Client: My target is a YbaY family lipoprotein from Gammaproteobacteria: MTDTTQIALNIVYSIGQAEQPAGMTVTLTDITHADKAKTVFATGANSAPSSPCAYTFNIDKSTIVFGNQYQVTVNVKTDAGTQYQDTRTFSLVADNDAHVFGLKLSRQ

My starting design is a nanobody: EVKLVESGGGLVQPGGSLRLSCAASGSNFILEYMGWYRQTPGKQRDLVADISSGGKTDYGDSVKGRFTISRDNTKNTVYLQMNSLKPEDTAVYYCYGFGYFSGLYWGQGTQVTVSS

This is the structural model for those sequences.
């Protein structure tokens, strides 16, 4: 497995003082054809780092098409059950060393 | 690469005011959000306030109604007016800049101390 591309997310959110982050999910979905959306990366954790944070992951190039439109979604749940989320759409335009995107999560 | 330079910190009495400034410089950058986090020893940085390039503001709960953030897009500069300061506001205040495609950048930090 020597043929991957890296995605780096800079994630910013602000939660109430009485809450703590308790879980985080990250998904990456190919949305080029809306009726055939395909999730190409998904993860979940029962913890989330404090804001701001970086989250970096690698994706096998065989699962992506450069030039397609992708949607990244990050959701943080707090210990009070509140959810904070942002979704960004972008194109992976080239086979580069890394792709860096920022998400500013807002209360749902 | 983006460089953030902060100014305006210092020592102030409870009930007083300070105004912080932070200017962004560099080439080929867009910062959708600019603002301030603060940090006390042993804690993570907490959001104080930020403002989008379109003027949308967000404030931490403990500063709502006392602090006002504003932004001059032509100077790539953000300002934080801090009124009715309390000892609990004592912290290092970090300017930050955040771009959806530019990344996350921090200033060097400026100390704000609220005490008699």
């Amino acid at each position: 497995m020597t043929d991957t591309t890296q995605i780096a997310l800079n994630i910013v959110y602000s939660i109430g003082q009485a809450e703590q982050p308790a879980g985080m999910t990250v998904t990456l979905t190919d949305i080029t054809h809306a009726d055939k959306a395909k999730t190409v990366f998904a993860t979940g954790a029962n913890s989330a780092p404090s804001s701001p944070c970086a989250y970096t992951f690698n994706i096998d190039k065989s699962t992506i098409v450069f030039g397609n439109q992708y949607q990244v979604t990050v959701n943080v749940k707090t210990d009070a059950g509140t959810q904070y989320q942002d979704t960004r759409t972008f194109s992976l335009v080239a086979d580069n060393d890394a792709h860096v995107f920022g998400l500013k999560l807002s209360r749902q | 690469e983006v460089k953030l330079v902060e100014s305006g910190g210092g020592l102030v009495q409870p009930g007083g005011s300070l105004r912080l400034s932070c200017a962004a410089s560099g080439s080929n950058f867009i910062l959708e959000y600019m603002g301030w986090y603060r940090q006390t020893p042993g804690k993570q940085r907490d959001l104080v306030a930020d403002i989008s390039s379109g003027g949308k503001t967000d404030y931490g709960d403990s500063v709502k109604g006392r602090f006002t953030i504003s932004r001059d897009n032509t100077k790539n500069t953000v300002y934080l007016q801090m009124n009715s300061l309390k000892p609990e506001d004592t912290a290092v205040y970090y300017c930050y800049g955040f771009g959806y495609f530019s990344g996350l950048y921090w200033g060097q930090g400026t100390q704000v101390t609220v005490s008699s």

How does it sit?

Consultant: All structures and outcomes here are computed by comparing predicted interfaces, and none is measured. Numbering runs sequentially along each chain, without an antibody scheme. The binder's CDR3 lies against the target's strands, around Asn10, Val12, Arg88 and Phe101 to Lys104. The binder's Tyr33 touches that lysine, and its Asp50 and Asp58 form salt bridges with it. Framework residues Tyr37 and Trp106 meet a target loop at Pro52. Each round is judged against the best design so far, the reference.

Client: The first replacement is Phe98→Asp, in CDR3. What happens?

Consultant: The phenylalanine rests against the target's Asn10, Val12, Gly102, Leu103 and Lys104. Predicted binding is sharply reduced, and no reliable complex emerges. Burying a charge on this largely nonpolar patch is probably too costly.

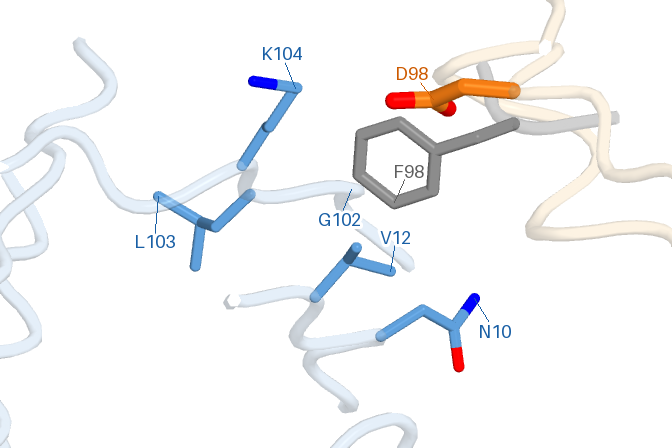
Phe98→Asp near the target's Asn10, Val12 and Gly102 to Lys104, with the old side chain gray, the new one orange and target residues blue. Throughout, dashed lines are the polar contacts of just the one model drawn; the text counts only contacts that most of the models share.

Client: What about Tyr33→Asp, Tyr100→Phe and Phe101→Val together?

Consultant: These touch the target's Lys104, Arg88 and Phe101 respectively, and the binder's Tyr100 also makes a backbone hydrogen bond to target Gly102. The set comes out far behind in the prediction, with no dependable placement. Losing the rings at 33 and 101 may matter, but the effects cannot be separated.

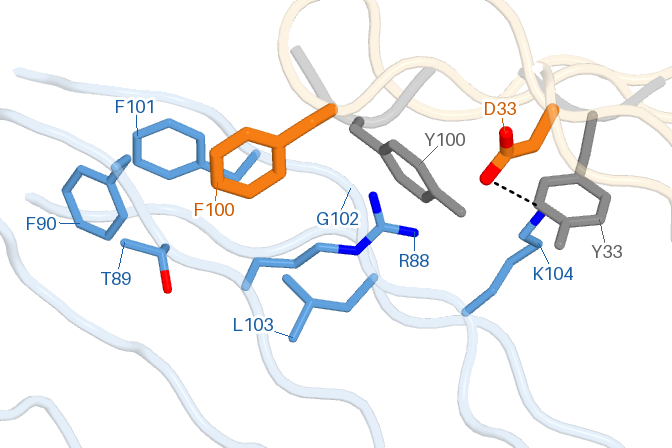
Tyr100→Phe and Tyr33→Asp with the target's Arg88 to Phe90 and Phe101 to Lys104.

Client: And Asp58→Glu, at one of the CDR2 salt bridges to the target's Lys104?

Consultant: That is predicted to be neutral, so the reference stays. Glutamate makes the same bridge, suggesting that the flexible lysine accommodates either length of acid.

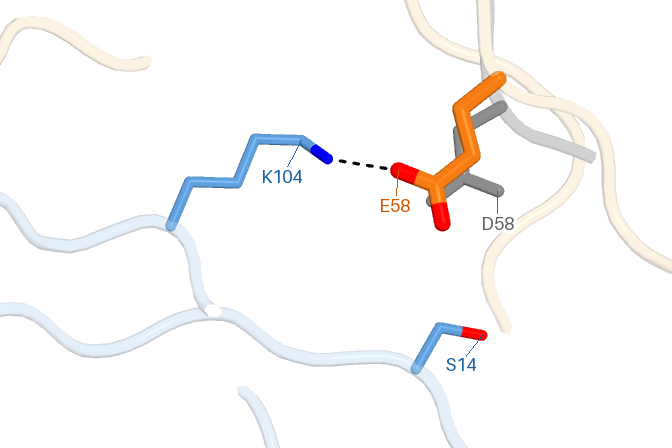
Asp58→Glu beside the target's Ser14 and Lys104.

Client: Suppose we combine Asp58→Leu, Phe98→Gln and Phe101→Ile.

Consultant: Those residues supply a bridge to the target's Lys104, the cover over its Val12 patch and a contact with its Phe101. The modelled interaction gets much weaker, and the binder's position becomes uncertain. Removing a charge pair while making a nonpolar contact polar could explain it.

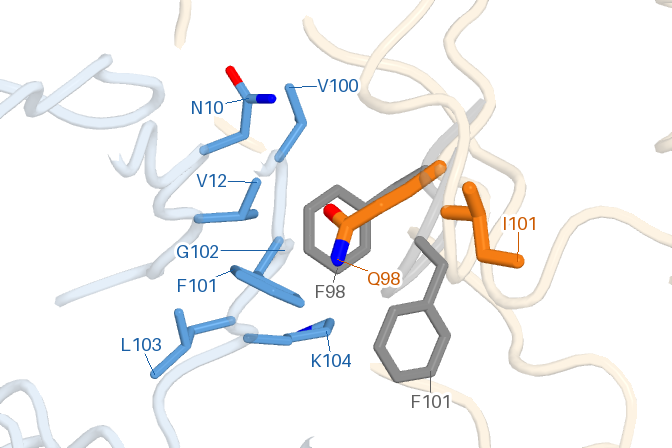
Phe98→Gln and Phe101→Ile, laid onto the earlier pose, near the target's Asn10, Val12 and Val100 to Lys104.

Client: How do Tyr33→Phe, Phe98→Leu and Tyr100→Asp fare?

Consultant: Again, the old side chains lie against the target's Lys104, Val12 patch and Arg88. The combination is predicted to be beneficial and becomes the reference. Phe33 keeps the lysine contact, and Leu98 covers the same patch except for Asn10. Asp100 keeps the backbone bond and adds a salt bridge to target Arg88. The binder's Gly99 also gains a backbone bond to target Gly102, and its Phe101 reaches Arg88. The new charge pair is a plausible cause, though no replacement is isolated.

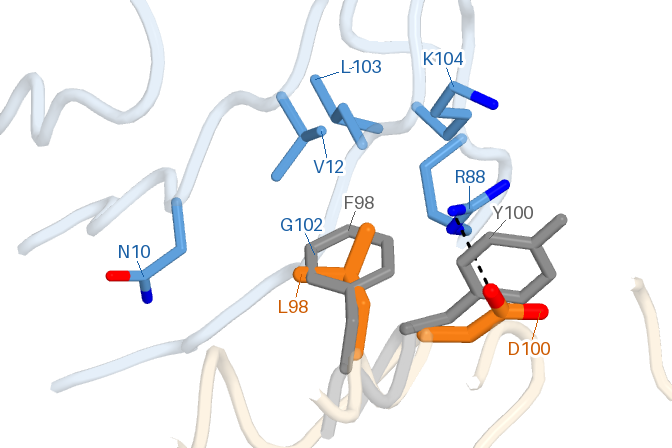
Phe98→Leu and Tyr100→Asp among the target's Asn10, Val12, Arg88 and Gly102 to Lys104.

Client: Next come Gly99→Arg, Phe101→Gly and Gly103→Pro, all in CDR3.

Consultant: Gly99 and Phe101 have the contacts just described, with Phe101 still meeting its target namesake, while Gly103 grazes the target's Asn10 and Val100. Predicted binding is improved, and all three carry forward. Arg99 only brushes target Gly102, and Pro103 only brushes Asn10, but Gly101 forms a backbone hydrogen bond with target Val100. The binder's Asp100 now touches target Phe101 and trades its backbone-to-backbone bond with Gly102 for a side-chain one, while Tyr37 settles against target Ser51. Glycine's freedom and proline's stiffness may together reshape the loop to suit the strand.

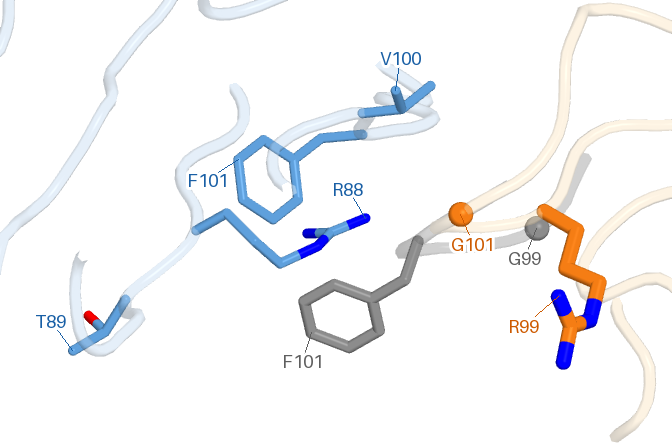
Phe101→Gly and Gly99→Arg near the target's Arg88, Thr89, Val100 and Phe101.

Client: What of Leu31→Phe in CDR1, where the leucine has no lasting contact with the target?

Consultant: It comes out ahead in the prediction and joins the reference. The phenylalanine makes no lasting contact either, although the binder's Leu104 gains one with target Val12. Any effect seems indirect, and the contacts do not really explain it.

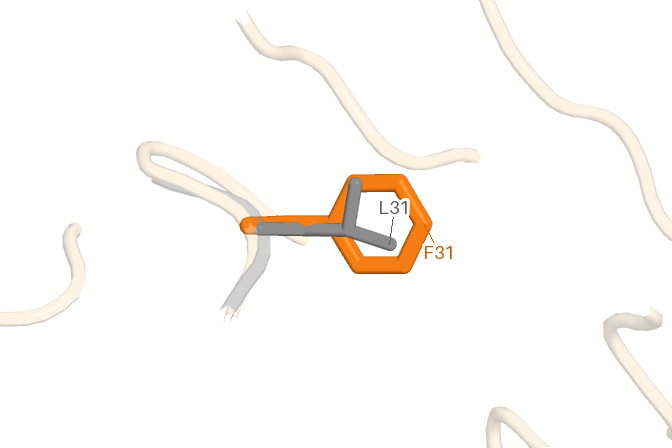
Leu31→Phe, with no target residue close enough to be drawn.

Client: Lys56 in CDR2 also lacks a stable partner on the target. What does Lys56→Ser do?

Consultant: Predicted binding is essentially unchanged, and the reference keeps lysine. Serine stays clear of the target too, which probably explains the indifference.

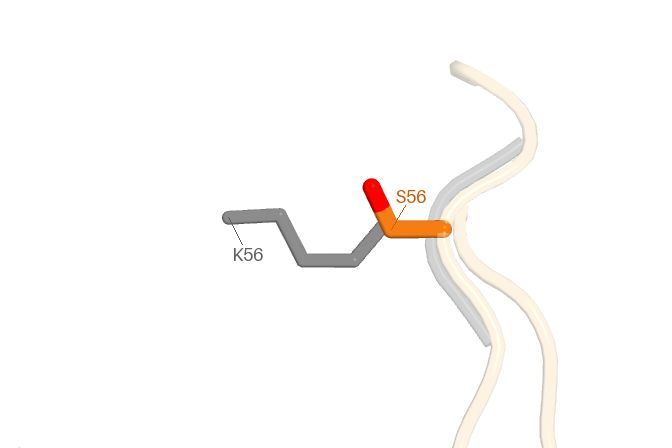
Lys56→Ser, with no target residue near enough to show.

Client: Consider Phe33→Trp, Asp58→Trp and Arg99→Glu.

Consultant: The first two positions engage the target's Lys104, and the third skims its Gly102. This is predicted to be very harmful, leaving no trustworthy arrangement. Two bulky rings may crowd the lysine just as it loses an acidic partner, and the charge reversal could contribute.

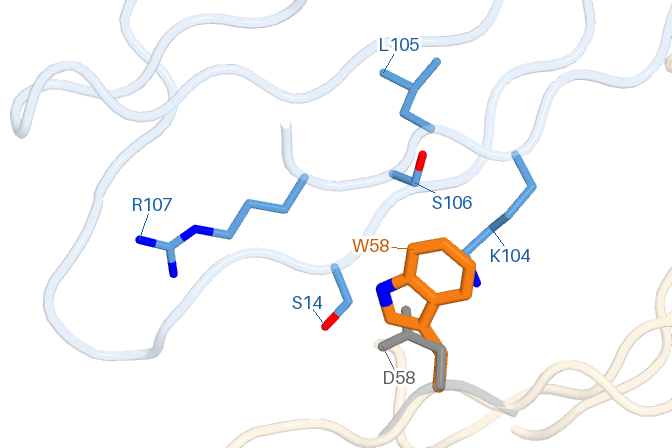
Asp58→Trp, laid onto the earlier pose, beside the target's Ser14 and Lys104 to Arg107.

Client: How about Tyr96→His, Asp100→Val and Ser102→Thr?

Consultant: In the reference, Tyr96 leans on the target's Val12, Asp100 bridges to its Arg88, and Ser102 has a backbone-mediated hydrogen bond with its Asn10. The modelled interaction weakens greatly, without a well-defined complex. Valine can make neither the aspartate's salt bridge nor its side-chain bond to target Gly102, which may be part of the reason.

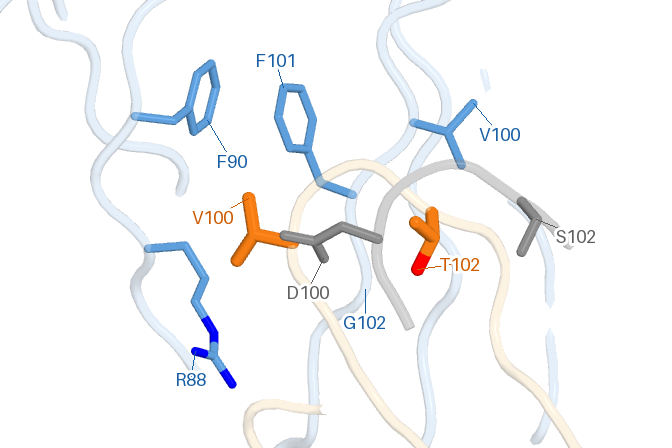
Asp100→Val and Ser102→Thr near the target's Arg88, Phe90 and Val100 to Gly102.

Client: And Phe33→Gly, Asp100→Arg and Gly101→Ser?

Consultant: The old residues hold the target's Lys104, its Arg88 and the backbone of its Val100. The prediction puts this variant far behind and cannot place it with confidence. Arginine would face another positive charge, and glycine leaves no side chain against the lysine, so either could be responsible.

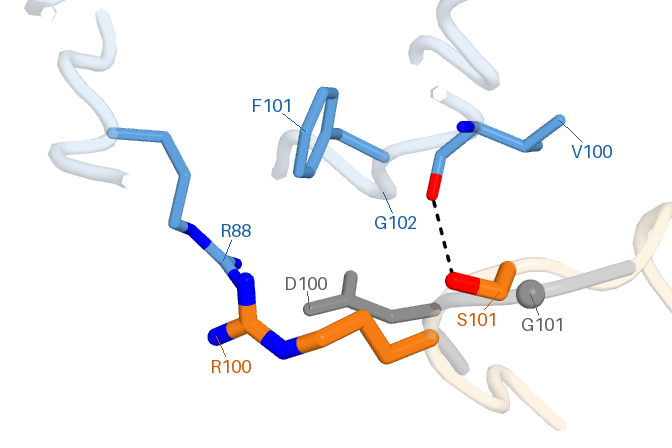
Asp100→Arg and Gly101→Ser by the target's Arg88 and Val100 to Gly102.

Client: Take Phe33→Trp, Leu98→Phe and Pro103→Val.

Consultant: Phe33 adjoins the target's Lys104, Leu98 now covers its Asn10, Val12 and Gly102, and Pro103 grazes its Asn10. The set is predicted to be strongly deleterious, although it still docks. Trp33 and Phe98 both touch the lysine, Phe98 leaves Asn10, and Val103 grazes it as before. The binder's Asp50 loses its close packing with the lysine, while its Glu32 gains a salt bridge to target Arg88. Crowding or a looser loop is possible, but these contacts do not account for so large a drop.

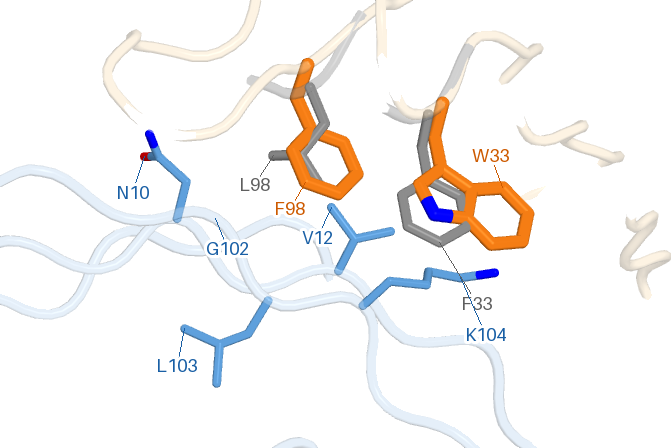
Leu98→Phe and Phe33→Trp with the target's Asn10, Val12 and Gly102 to Lys104.

Client: What about Phe33→Asp alone, where the ring lies against the target's Lys104?

Consultant: Predicted binding is greatly reduced, and no credible docking remains. An acid near a lysine sounds attractive, but the binder already supplies Asp50 and Asp58. Position 33 probably serves to cover the lysine's hydrocarbon stem, which aspartate does poorly.

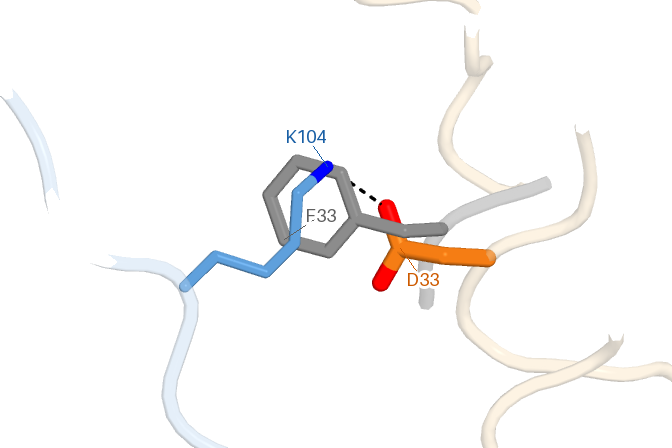
Phe33→Asp next to the target's Lys104.

Client: Now Asp58→Glu, Leu98→Gly and Arg99→Lys.

Consultant: These residues bridge to the target's Lys104, cover its Val12 patch and skim its Gly102. The modelled interaction becomes far weaker, with the placement unresolved. Glu58 alone is predicted to be harmless in an earlier background, and lysine preserves arginine's charge, so suspicion falls on the gap left at 98.

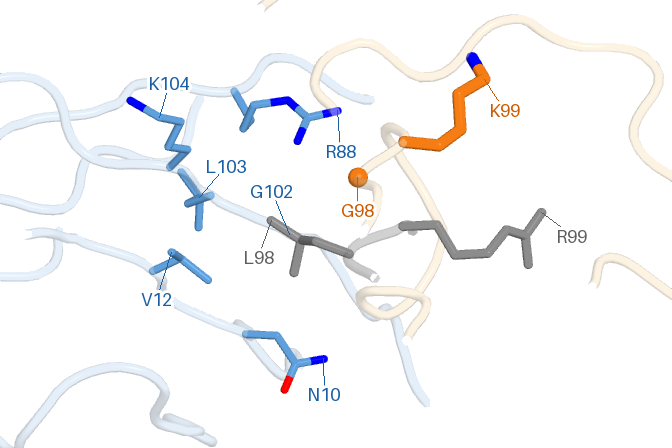
Leu98→Gly and Arg99→Lys amid the target's Asn10, Val12, Arg88 and Gly102 to Lys104.

Client: What follows from Asp100→Glu, Gly101→Leu and Leu104→Val?

Consultant: Asp100 pairs with the target's Arg88, Gly101 bonds to its Val100, and the binder's Leu104 spans its Val12 and Pro52. The variant trails by a wide margin in the prediction and finds no convincing fit. The charge is retained, so geometry may be at fault: a longer acid, a less flexible loop or a shorter nonpolar reach.

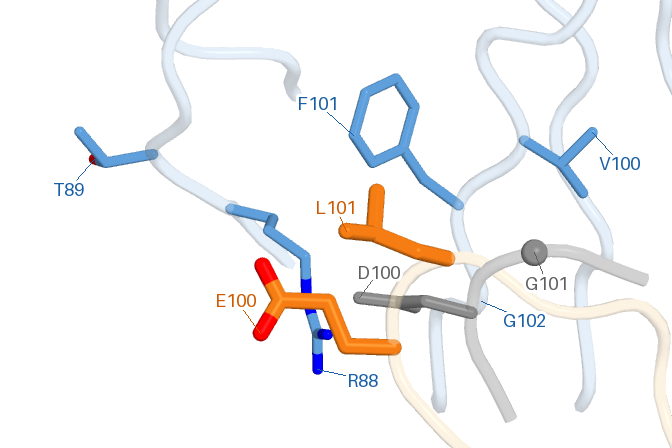
Asp100→Glu and Gly101→Leu near the target's Arg88, Thr89 and Val100 to Gly102.

Client: And Asp50→Asn, Asp58→Tyr and Pro103→Val?

Consultant: Both aspartates pair with the target's Lys104, while the proline lightly meets its Asn10. The predicted effect is severely harmful, with no reliable binding mode. Losing both of the lysine's acidic partners is the likeliest cause, though the proline's loss may add to it.

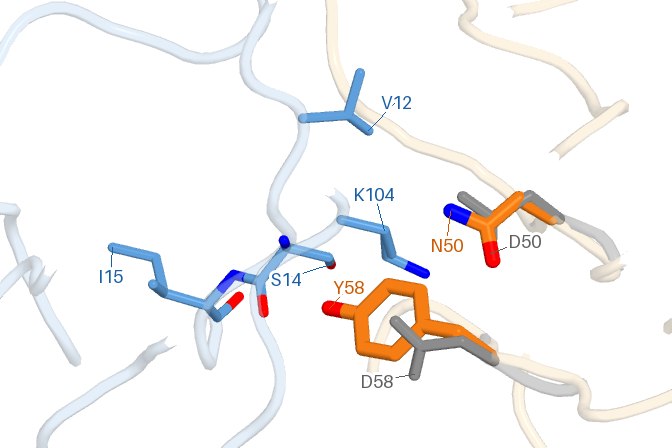
Asp58→Tyr and Asp50→Asn, laid onto the earlier pose, by the target's Val12, Ser14, Ile15 and Lys104.

Client: What happens with Asp58→Gly, Gly101→Ile and Leu104→Glu?

Consultant: The originals provide a bridge to the target's Lys104, a backbone bond to its Val100 and nonpolar contact with its Val12 and Pro52. Predicted binding falls steeply, and the complex is poorly defined. The set removes a charge pair, restricts the loop and puts an acid against nonpolar residues, any of which might hurt.

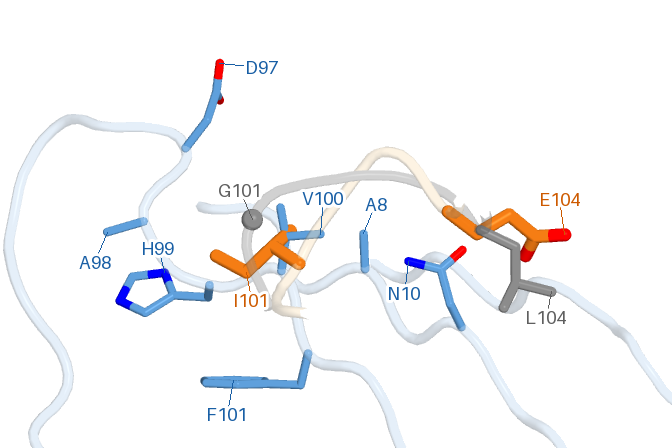
Leu104→Glu and Gly101→Ile, laid onto the earlier pose, near the target's Ala8, Asn10 and Asp97 to Phe101.

Client: Which design is best overall?

Consultant: The one carrying Leu31→Phe, Tyr33→Phe, Phe98→Leu, Gly99→Arg, Tyr100→Asp, Phe101→Gly and Gly103→Pro. It comes out far ahead of the start in the prediction, with a confidently modelled interface.

Its sequence is: EVKLVESGGGLVQPGGSLRLSCAASGSNFIFEFMGWYRQTPGKQRDLVADISSGGKTDYGDSVKGRFTISRDNTKNTVYLQMNSLKPEDTAVYYCYGLRDGSPLYWGQGTQVTVSS

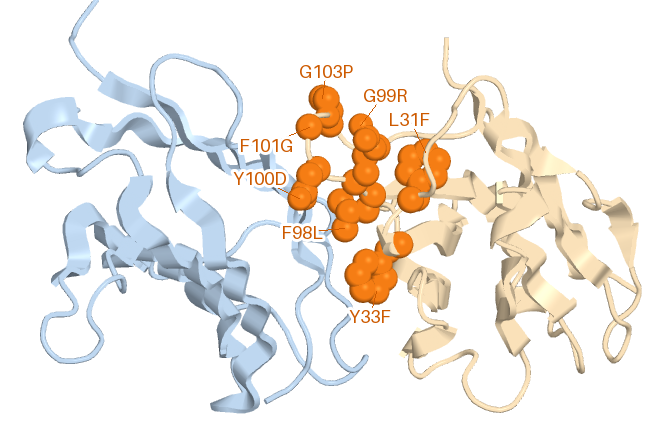
The whole final complex, with the target pale blue, the binder pale orange and side chains that differ from the start as orange spheres.

Client: So what does this target want from a binder?

Consultant: The predictions favor acids facing two of its positive residues: Asp50 and an acid at 58 for the target's Lys104, and Asp100 for its Arg88. They also favor a phenyl ring at binder position 33 against that lysine, and nonpolar cover for target Val12 from Leu98, Tyr96 and Leu104.

The favored CDR3 has Gly101 and Pro103, with hydrogen bonds to the target's Asn10, Val100 and Gly102, while the framework's Tyr37 and Trp106 hold the target's Pro52 loop. Phe31 is predicted to help without a clear contact, and position 56 tolerates serine.

The clearest things to avoid are aspartates at binder positions 33 and 98, each predicted to be very harmful alone. The predictions also disfavor removing the acids, stripping the side chain at 98, putting tryptophan at 33 or replacing Gly101, though those warnings rest on combined replacements.